The target is a substrate-binding periplasmic protein from Colwellia.

Target sequence: MLANTGQNNGEIMRIWTYGDENKQTVRVPTPYYYLQTMPFSLVSRQINIVNKDDLKKYKLAKVRGVKHTNNITKGLRNVFEMNSTENMFKILQNGLVDVVLTNTIDGQLILKRLGYENIVPAKEPLAVLPLYHYIHQKNKNLVPLINQEILRLQQNGELRKLIALAEKQVISLNHQ

Starting nanobody, numbered sequentially along the chain: EVQLVESGGGLVQAGGSLRLSCVASGIDLSKYGFAWYRQPPGNERDWVATITNVGTDYADSVKGRFTVSRDNAKNTLYLQMNSLEPEDTATYYCWDFYTDIWGQGTLVTVSS

This is the structural model for those sequences.
Amino acid sequence: MLANTGQNNGEIMRIWTYGDENKQTVRVPTPYYYLQTMPFSLVSRQINIVNKDDLKKYKLAKVRGVKHTNNITKGLRNVFEMNSTENMFKILQNGLVDVVLTNTIDGQLILKRLGYENIVPAKEPLAVLPLYHYIHQKNKNLVPLINQEILRLQQNGELRKLIALAEKQVISLNHQ
Amino acid sequence: EVQLVESGGGLVQAGGSLRLSCVASGIDLSKYGFAWYRQPPGNERDWVATITNVGTDYADSVKGRFTVSRDNAKNTLYLQMNSLEPEDTATYYCWDFYTDIWGQGTLVTVSS
């Protein structure tokens, strides 16, 4: 589950490129979820990050090979790449970097697992990347129907309720 | 507060062109993905085009004729529509999935 969660949360660019690399699938064009690229920092530092240009001021850490954090850090010099999210937060806790970048849900899950209450996300994400459903090419005639169902769930508020419930369940299950 | 305001619709002859604009306020276009949808008279909303940080995509019915773009300095999305056909007649909406904010729409009528 954690490997799948990490793969899913770091996979928005892979899901987009998944269609390019696997011509057997098609994208349903209305997104059903999102991934937030989020900076985290020690609460004591009162670091205010509003946009990606603010990152230039700080020593950063990210997990190696994660596309959404690669996109945000292109051209920046003070970026430490780590092999795991857990170790990334540990070096933040120890003051070796100023800011770590990961998706919001993964960061919150890891912080709860580590018991770190002194690390907080920024008020707003630096990027919000839509996530899409991909189906097998043999079923491409269903794409308009599935797309209209996602739109209907969005417009009647049910998709938002499902997302909120799933996020609550993931967070509560990891606090053991 | 977040608002999206579409403009640029109107009456155009088949084969003609229009450029639609969607001006965003209260939201940073560079952070989010946006889409154009259209609602033909008496029908449901259909997806037209999407623009994200990683690329663009188009419905098969508009590929090669429509181009979506954005100007982050003006916080504005564009839909360039060329080689218009009567079947393109619809109210066009811009939409941001994350905030779930729709514009009021702009009507495009393509006469034969």

Every structure here, and every gain, loss or neutral effect, is a computational estimate rather than a measurement.

Problem. The nanobody's Gly33 (CDR1) grazes target Val128, while its Asp100 (CDR3) hydrogen-bonds to target Gln154 and pairs with Arg160. Would Gly33 to Phe with Asp100 to Asn be a gain or a loss for predicted binding?

Solution. A large loss, so the starting design remains the parent. The model cannot place this design reliably, leaving no contacts to explain the result or implicate either change.

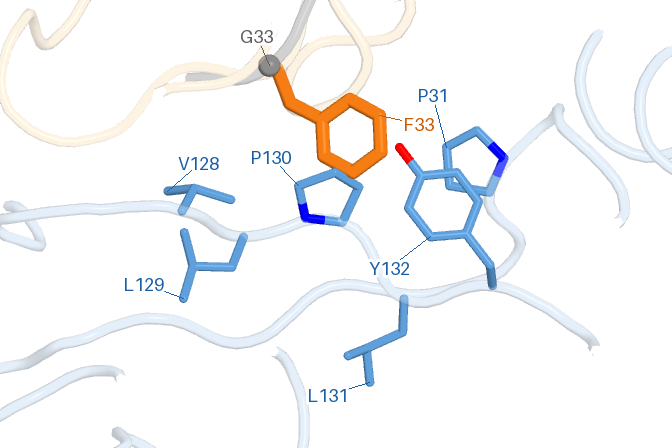
Gly33 to Phe, laid onto the parent's pose near target Pro31 and Val128 to Tyr132, with the old side chain gray, the new orange and the target blue. The close-ups each come from a single predicted structure, whose polar contacts are dashed; the description keeps to bonds found in a majority of the models.

Problem. Val54 in CDR2 rests against target Met13 and Trp16. What is the verdict on Val54 to Glu together with Gly33 to Phe?

Solution. Favourable: predicted binding improves, and this design becomes the parent. Phe33 lies against target Pro31, Val128, Leu129 and Pro130, while Glu54 forms a salt bridge with target Lys67 and a hydrogen bond with Asn71. Filling a nonpolar patch and pairing charges could both help, though their shares are unknown.

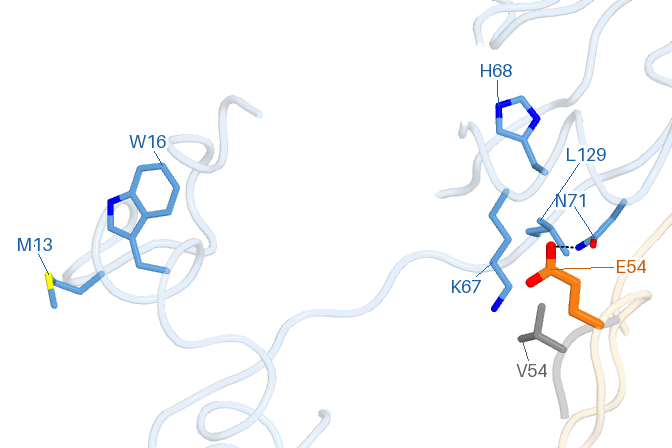
Val54 to Glu, with target Met13, Trp16, Lys67, Asn71 and Leu129.

Problem. Asn53 in CDR2 only brushes target Leu126, Ala127 and Leu129. What is the net effect of Asn53 to Val?

Solution. A net gain in predicted binding, and the change is kept. Val53 settles against target Leu129, a nonpolar surface that probably suits it better than it suits an amide.

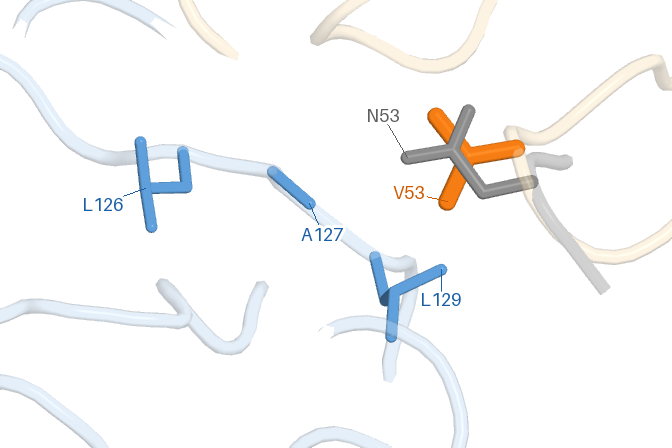
Asn53 to Val, with target Leu126, Ala127 and Leu129.

Problem. The parent's Phe33 contacts target Pro31, Tyr34, Val128, Leu129 and Pro130. With Phe33 to Leu, would the nanobody become a poorer binder?

Solution. Yes, it is predicted to be much poorer, so Phe33 stays. Leucine reaches only target Pro130, and the nanobody also loses Val53's packing and Glu54's salt bridge. The broad ring seems to fill this patch and steady CDR2.

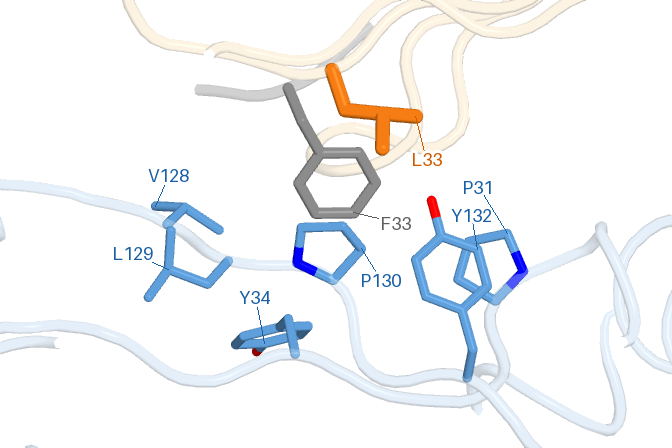
Phe33 to Leu, with target Pro31, Tyr34 and Val128 to Pro130.

Problem. Tyr98 in CDR3 lies against target Tyr34 and Val128, and hydrogen-bonds to Gln36 and, through its backbone, Arg160. Would Tyr98 to Phe leave binding unaffected?

Solution. Yes, predicted binding is essentially unaffected, and the parent stands. Phe98 loses both hydrogen bonds but keeps the packing, suggesting that the ring matters more than the hydroxyl.

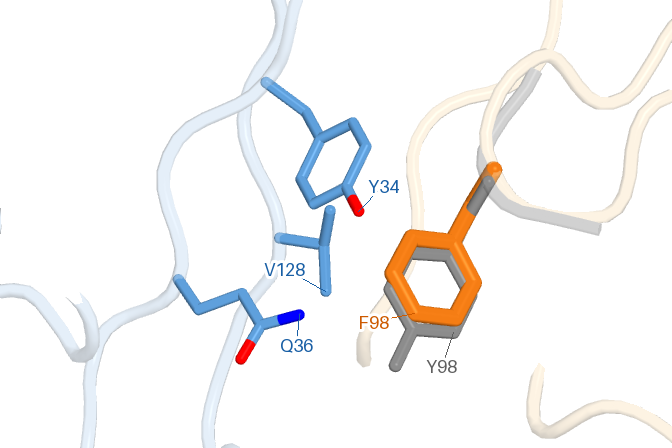
Tyr98 to Phe, with target Tyr34, Gln36 and Val128.

Problem. The nanobody's Tyr32 (CDR1) leans on target Val128, and its Thr52 (CDR2) on target Pro130. How would binding shift with Tyr32 to Leu and Thr52 to Glu?

Solution. It is predicted to weaken greatly, so both are dropped. Leu32 finds no lasting contact, Glu52 hardly reaches the target, and the nanobody's Lys31 loses its backbone hydrogen bond to target Val128. Either change could be loosening the grip on this strand.

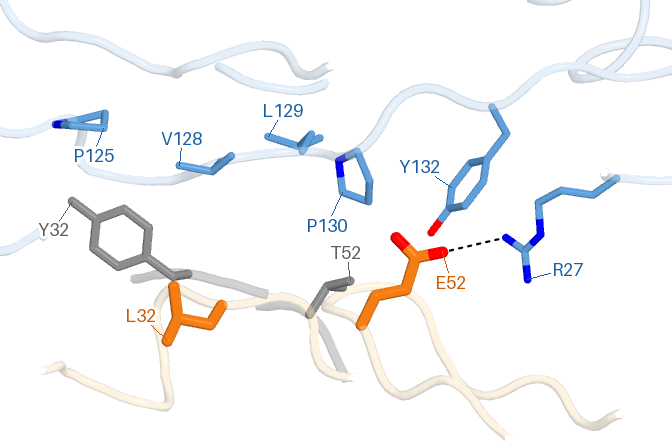
Tyr32 to Leu and Thr52 to Glu, with target Arg27, Val128, Pro130 and Tyr132.

Problem. The parent's Glu54 pairs with target Lys67, hydrogen-bonds to Asn71 and touches Leu129. Would Glu54 to Met be a gain or a loss?

Solution. A large predicted loss, and Glu54 stays. Met54 holds no stable contact, probably because an uncharged, nonpolar side chain cannot replace the carboxylate's polar bonds.

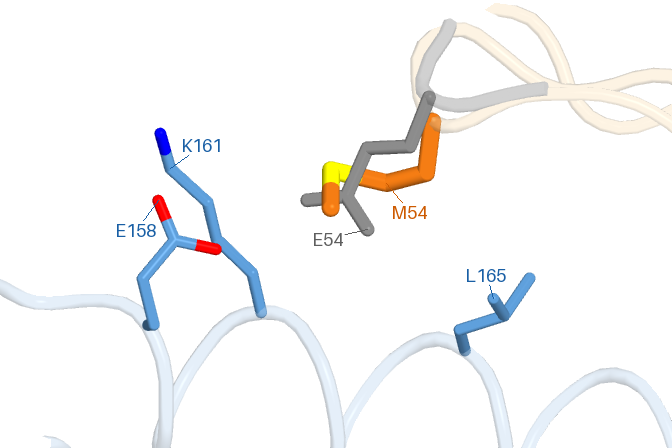
Glu54 to Met, with the parent laid onto the new pose and target Glu158, Lys161 and Leu165 drawn.

Problem. The parent's Thr52 touches target Pro130, and its Tyr98 sits against target Tyr34 and Val128. What is the verdict on Thr52 to Ala with Tyr98 to Arg?

Solution. Unfavourable, with weaker predicted binding; the parent is retained. Ala52 keeps target Pro130 and adds Trp16, but Arg98 holds only target Tyr34, and Glu54's salt bridge disappears. Losing the ring is a plausible cause, though alanine may contribute.

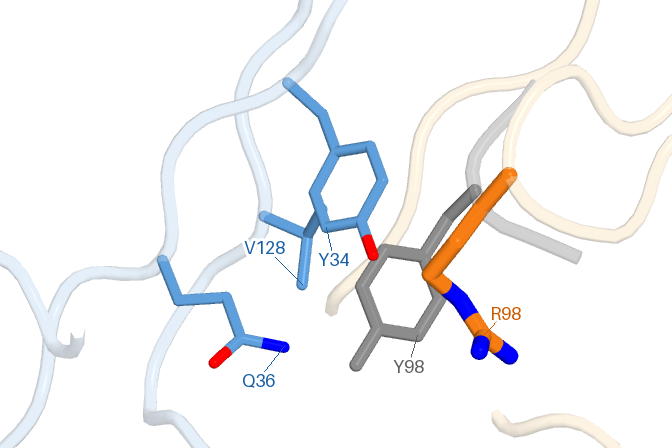
Tyr98 to Arg, with target Tyr34, Gln36 and Val128.

Problem. The parent's Tyr32 contacts target Val128, and its Asp100 engages target Gln154 and Arg160. What is the net effect of Tyr32 to Phe with Asp100 to Asn?

Solution. No net effect is predicted, and the parent stands. Phe32 preserves the packing. Asn100 gives up the salt bridge but hydrogen-bonds to the backbone of target Gln154, a residue that the nanobody's Phe97 now engages in place of its Trp102. These exchanges may roughly cancel.

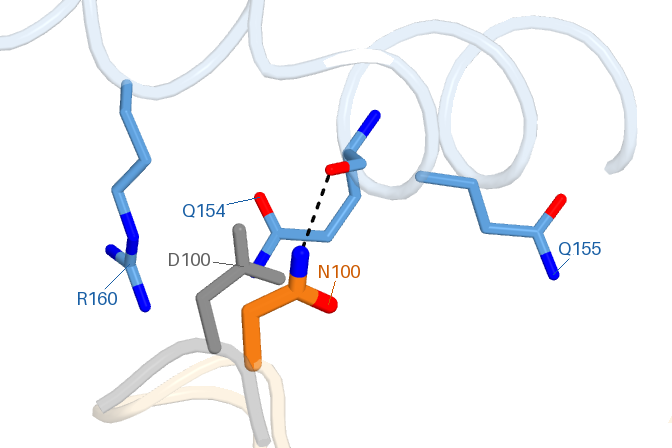
Asp100 to Asn, with target Gln154, Gln155 and Arg160.

Problem. The parent's Val53 rests on target Leu129, and its Glu54 bonds to target Lys67 and Asn71. Suppose Val53 to Asn and Glu54 to Leu were present: would the nanobody bind more poorly?

Solution. Yes, far more poorly by prediction, so neither is kept. Asn53 makes only glancing contact, while Leu54 touches target Trp16, Asn71 and Leu129 without polar bonds. Both probably hurt, since one undoes an earlier gain and the other removes the charge, as methionine did.

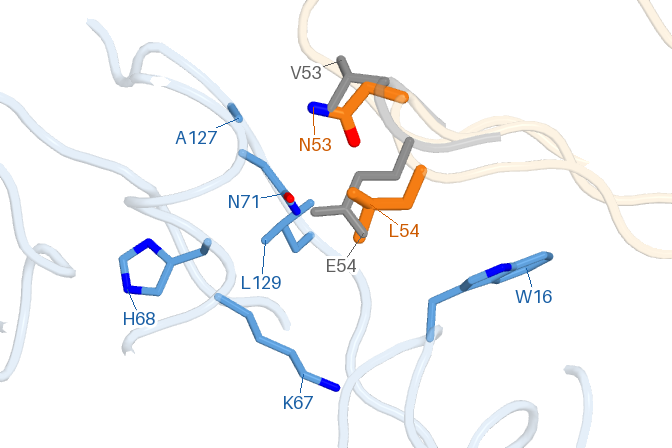
Val53 to Asn and Glu54 to Leu, with target Trp16, Lys67, Asn71 and Leu129.

Problem. The ring of the parent's Tyr98 spans target Tyr34 and Val128. Is it true that Tyr98 to His would leave binding unaffected?

Solution. No, predicted binding drops, and Tyr98 stays. Like arginine, histidine keeps target Tyr34 but misses Val128. Since phenylalanine keeps both and is tolerated, the site appears to favor a larger, less polar ring.

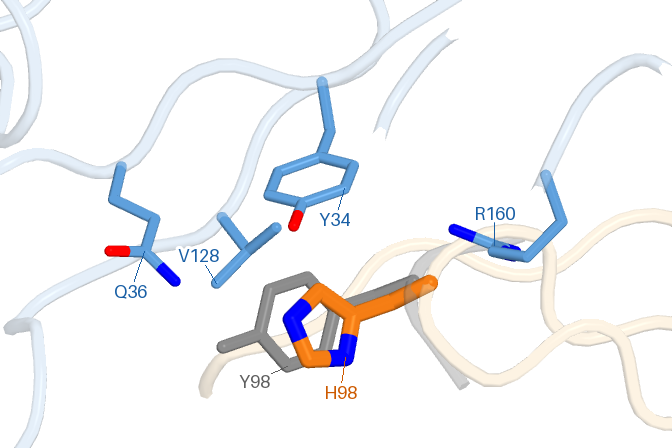
Tyr98 to His, with target Tyr34, Gln36, Val128 and Arg160.

Problem. Asp57 in CDR2 forms a salt bridge with target Arg27, while the parent's Tyr98 contacts target Tyr34, Gln36 and Val128. How would binding shift with Asp57 to Ser and Tyr98 to Glu?

Solution. The model expects it to weaken sharply, and both are discarded. No dependable pose emerges. Removing a charge pair and a packing ring could each cost binding, but the effects cannot be separated.

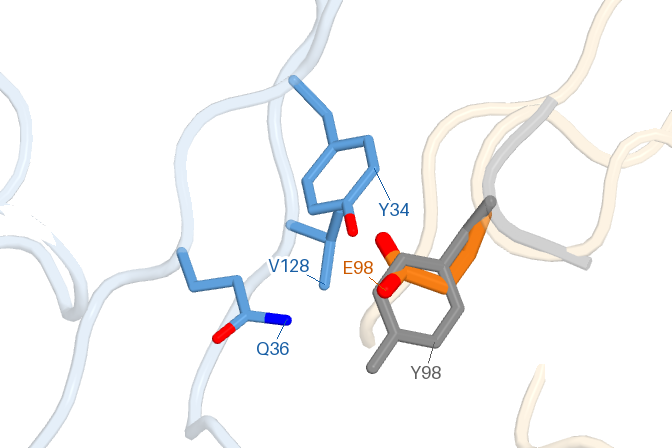
Tyr98 to Glu, laid onto the parent's pose, with target Tyr34, Gln36 and Val128.

Problem. The nanobody's Tyr32 sits against target Val128. Would Tyr32 to His be a gain or a loss?

Solution. A large predicted loss, so tyrosine stays. His32 only skims the valine, and Glu54's salt bridge is lost too. Together with the designs carrying Leu32 and Phe32, this suggests a need for a six-membered aromatic ring.

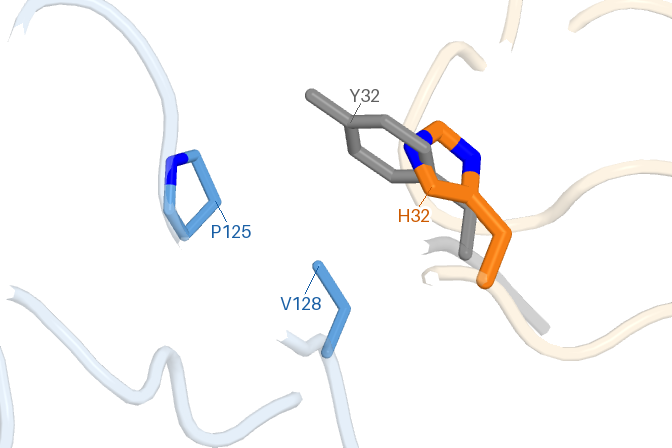
Tyr32 to His, with target Pro125 and Val128.

Problem. The parent's Phe33 covers the patch around target Pro130, and its Asp100 bonds to target Gln154 and Arg160. What is the verdict on Phe33 to Leu with Asp100 to Thr?

Solution. Unfavourable, with much weaker predicted binding; the parent is unchanged. Thr100 hydrogen-bonds to both of aspartate's partners, but Leu33 again reaches only target Pro130. Leucine alone causes a large loss, so it probably accounts for this one.

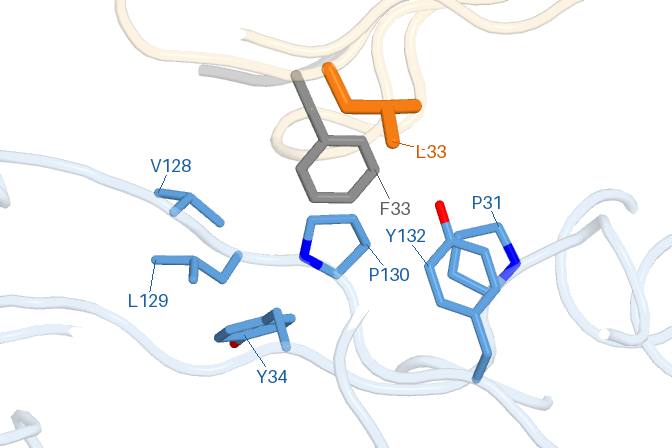
Phe33 to Leu, with target Pro31, Tyr34 and Val128 to Pro130.

Problem. The parent's Asp57 pairs with target Arg27. What is the net effect of Asp57 to Leu?

Solution. A net loss in predicted binding, and Asp57 stays. Leu57 nestles against target Arg27 and Tyr132, but this packing apparently does not repay the lost salt bridge.

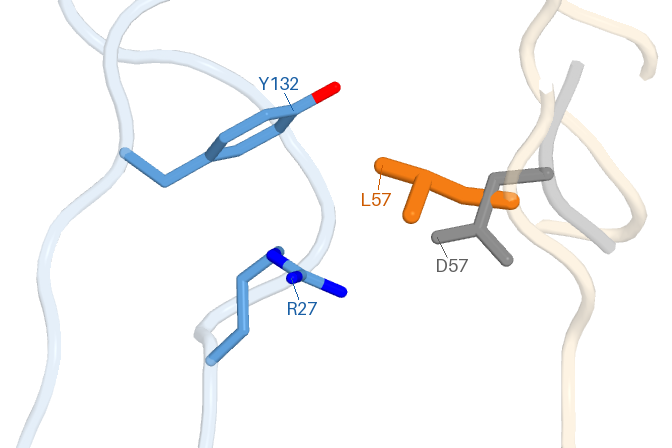
Asp57 to Leu, with target Arg27 and Tyr132.

Problem. In CDR3, Thr99 just grazes target Arg160, while Asp100 pairs with it and hydrogen-bonds to target Gln154. With Thr99 to Arg and Asp100 to Asn, would the nanobody become a poorer binder?

Solution. No, it is predicted to be a better one, and both changes are kept. Asn100 hydrogen-bonds to the side chain and backbone of target Gln154, which the nanobody's Phe97 also engages as its Trp102 lets go. Arg99 has no persistent contact, and Asn100 brought no gain when paired with Phe32, so the contacts do not fully explain the improvement.

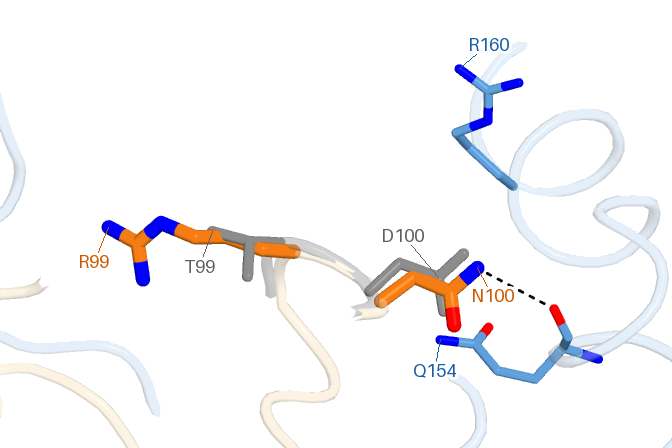
Thr99 to Arg and Asp100 to Asn, with target Gln154 and Arg160.

This is the best design overall, and it is predicted to bind far better than the starting nanobody, with a confidently modelled interface. It carries Gly33 to Phe, Asn53 to Val, Val54 to Glu, Thr99 to Arg and Asp100 to Asn. It thus includes both changes from the first design, whose predicted loss evidently depends on the surrounding sequence.

Final sequence: EVQLVESGGGLVQAGGSLRLSCVASGIDLSKYFFAWYRQPPGNERDWVATITVEGTDYADSVKGRFTVSRDNAKNTLYLQMNSLEPEDTATYYCWDFYRNIWGQGTLVTVSS

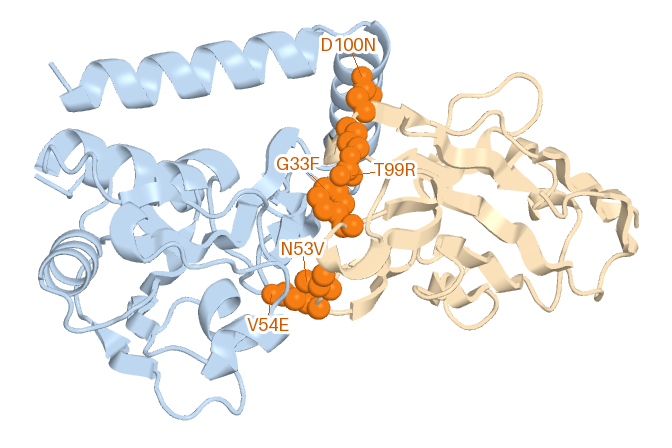
The final complex, with the target pale blue, the nanobody pale orange and the changed side chains as orange spheres.

The predictions favor a binder that covers the target's Val128 to Pro130 strand and nearby Pro31 and Tyr34 with nonpolar side chains: Phe at nanobody position 33, Tyr or Phe at 32 and 98, and Val at 53. Around that core they favor acids, with Glu54 facing target Lys67 and Asn71, and Asp57 facing target Arg27. Position 100 can do without its charge while hydrogen-bonding to target Gln154, and does best as Asn alongside Arg99. The nanobody's Lys31, Tyr37, Trp95 and Phe97 also contact the target, though they are never varied. The changes to avoid are those that shrink the aromatic rings or swap them for more polar side chains, and those that trade either CDR2 acid for a nonpolar residue.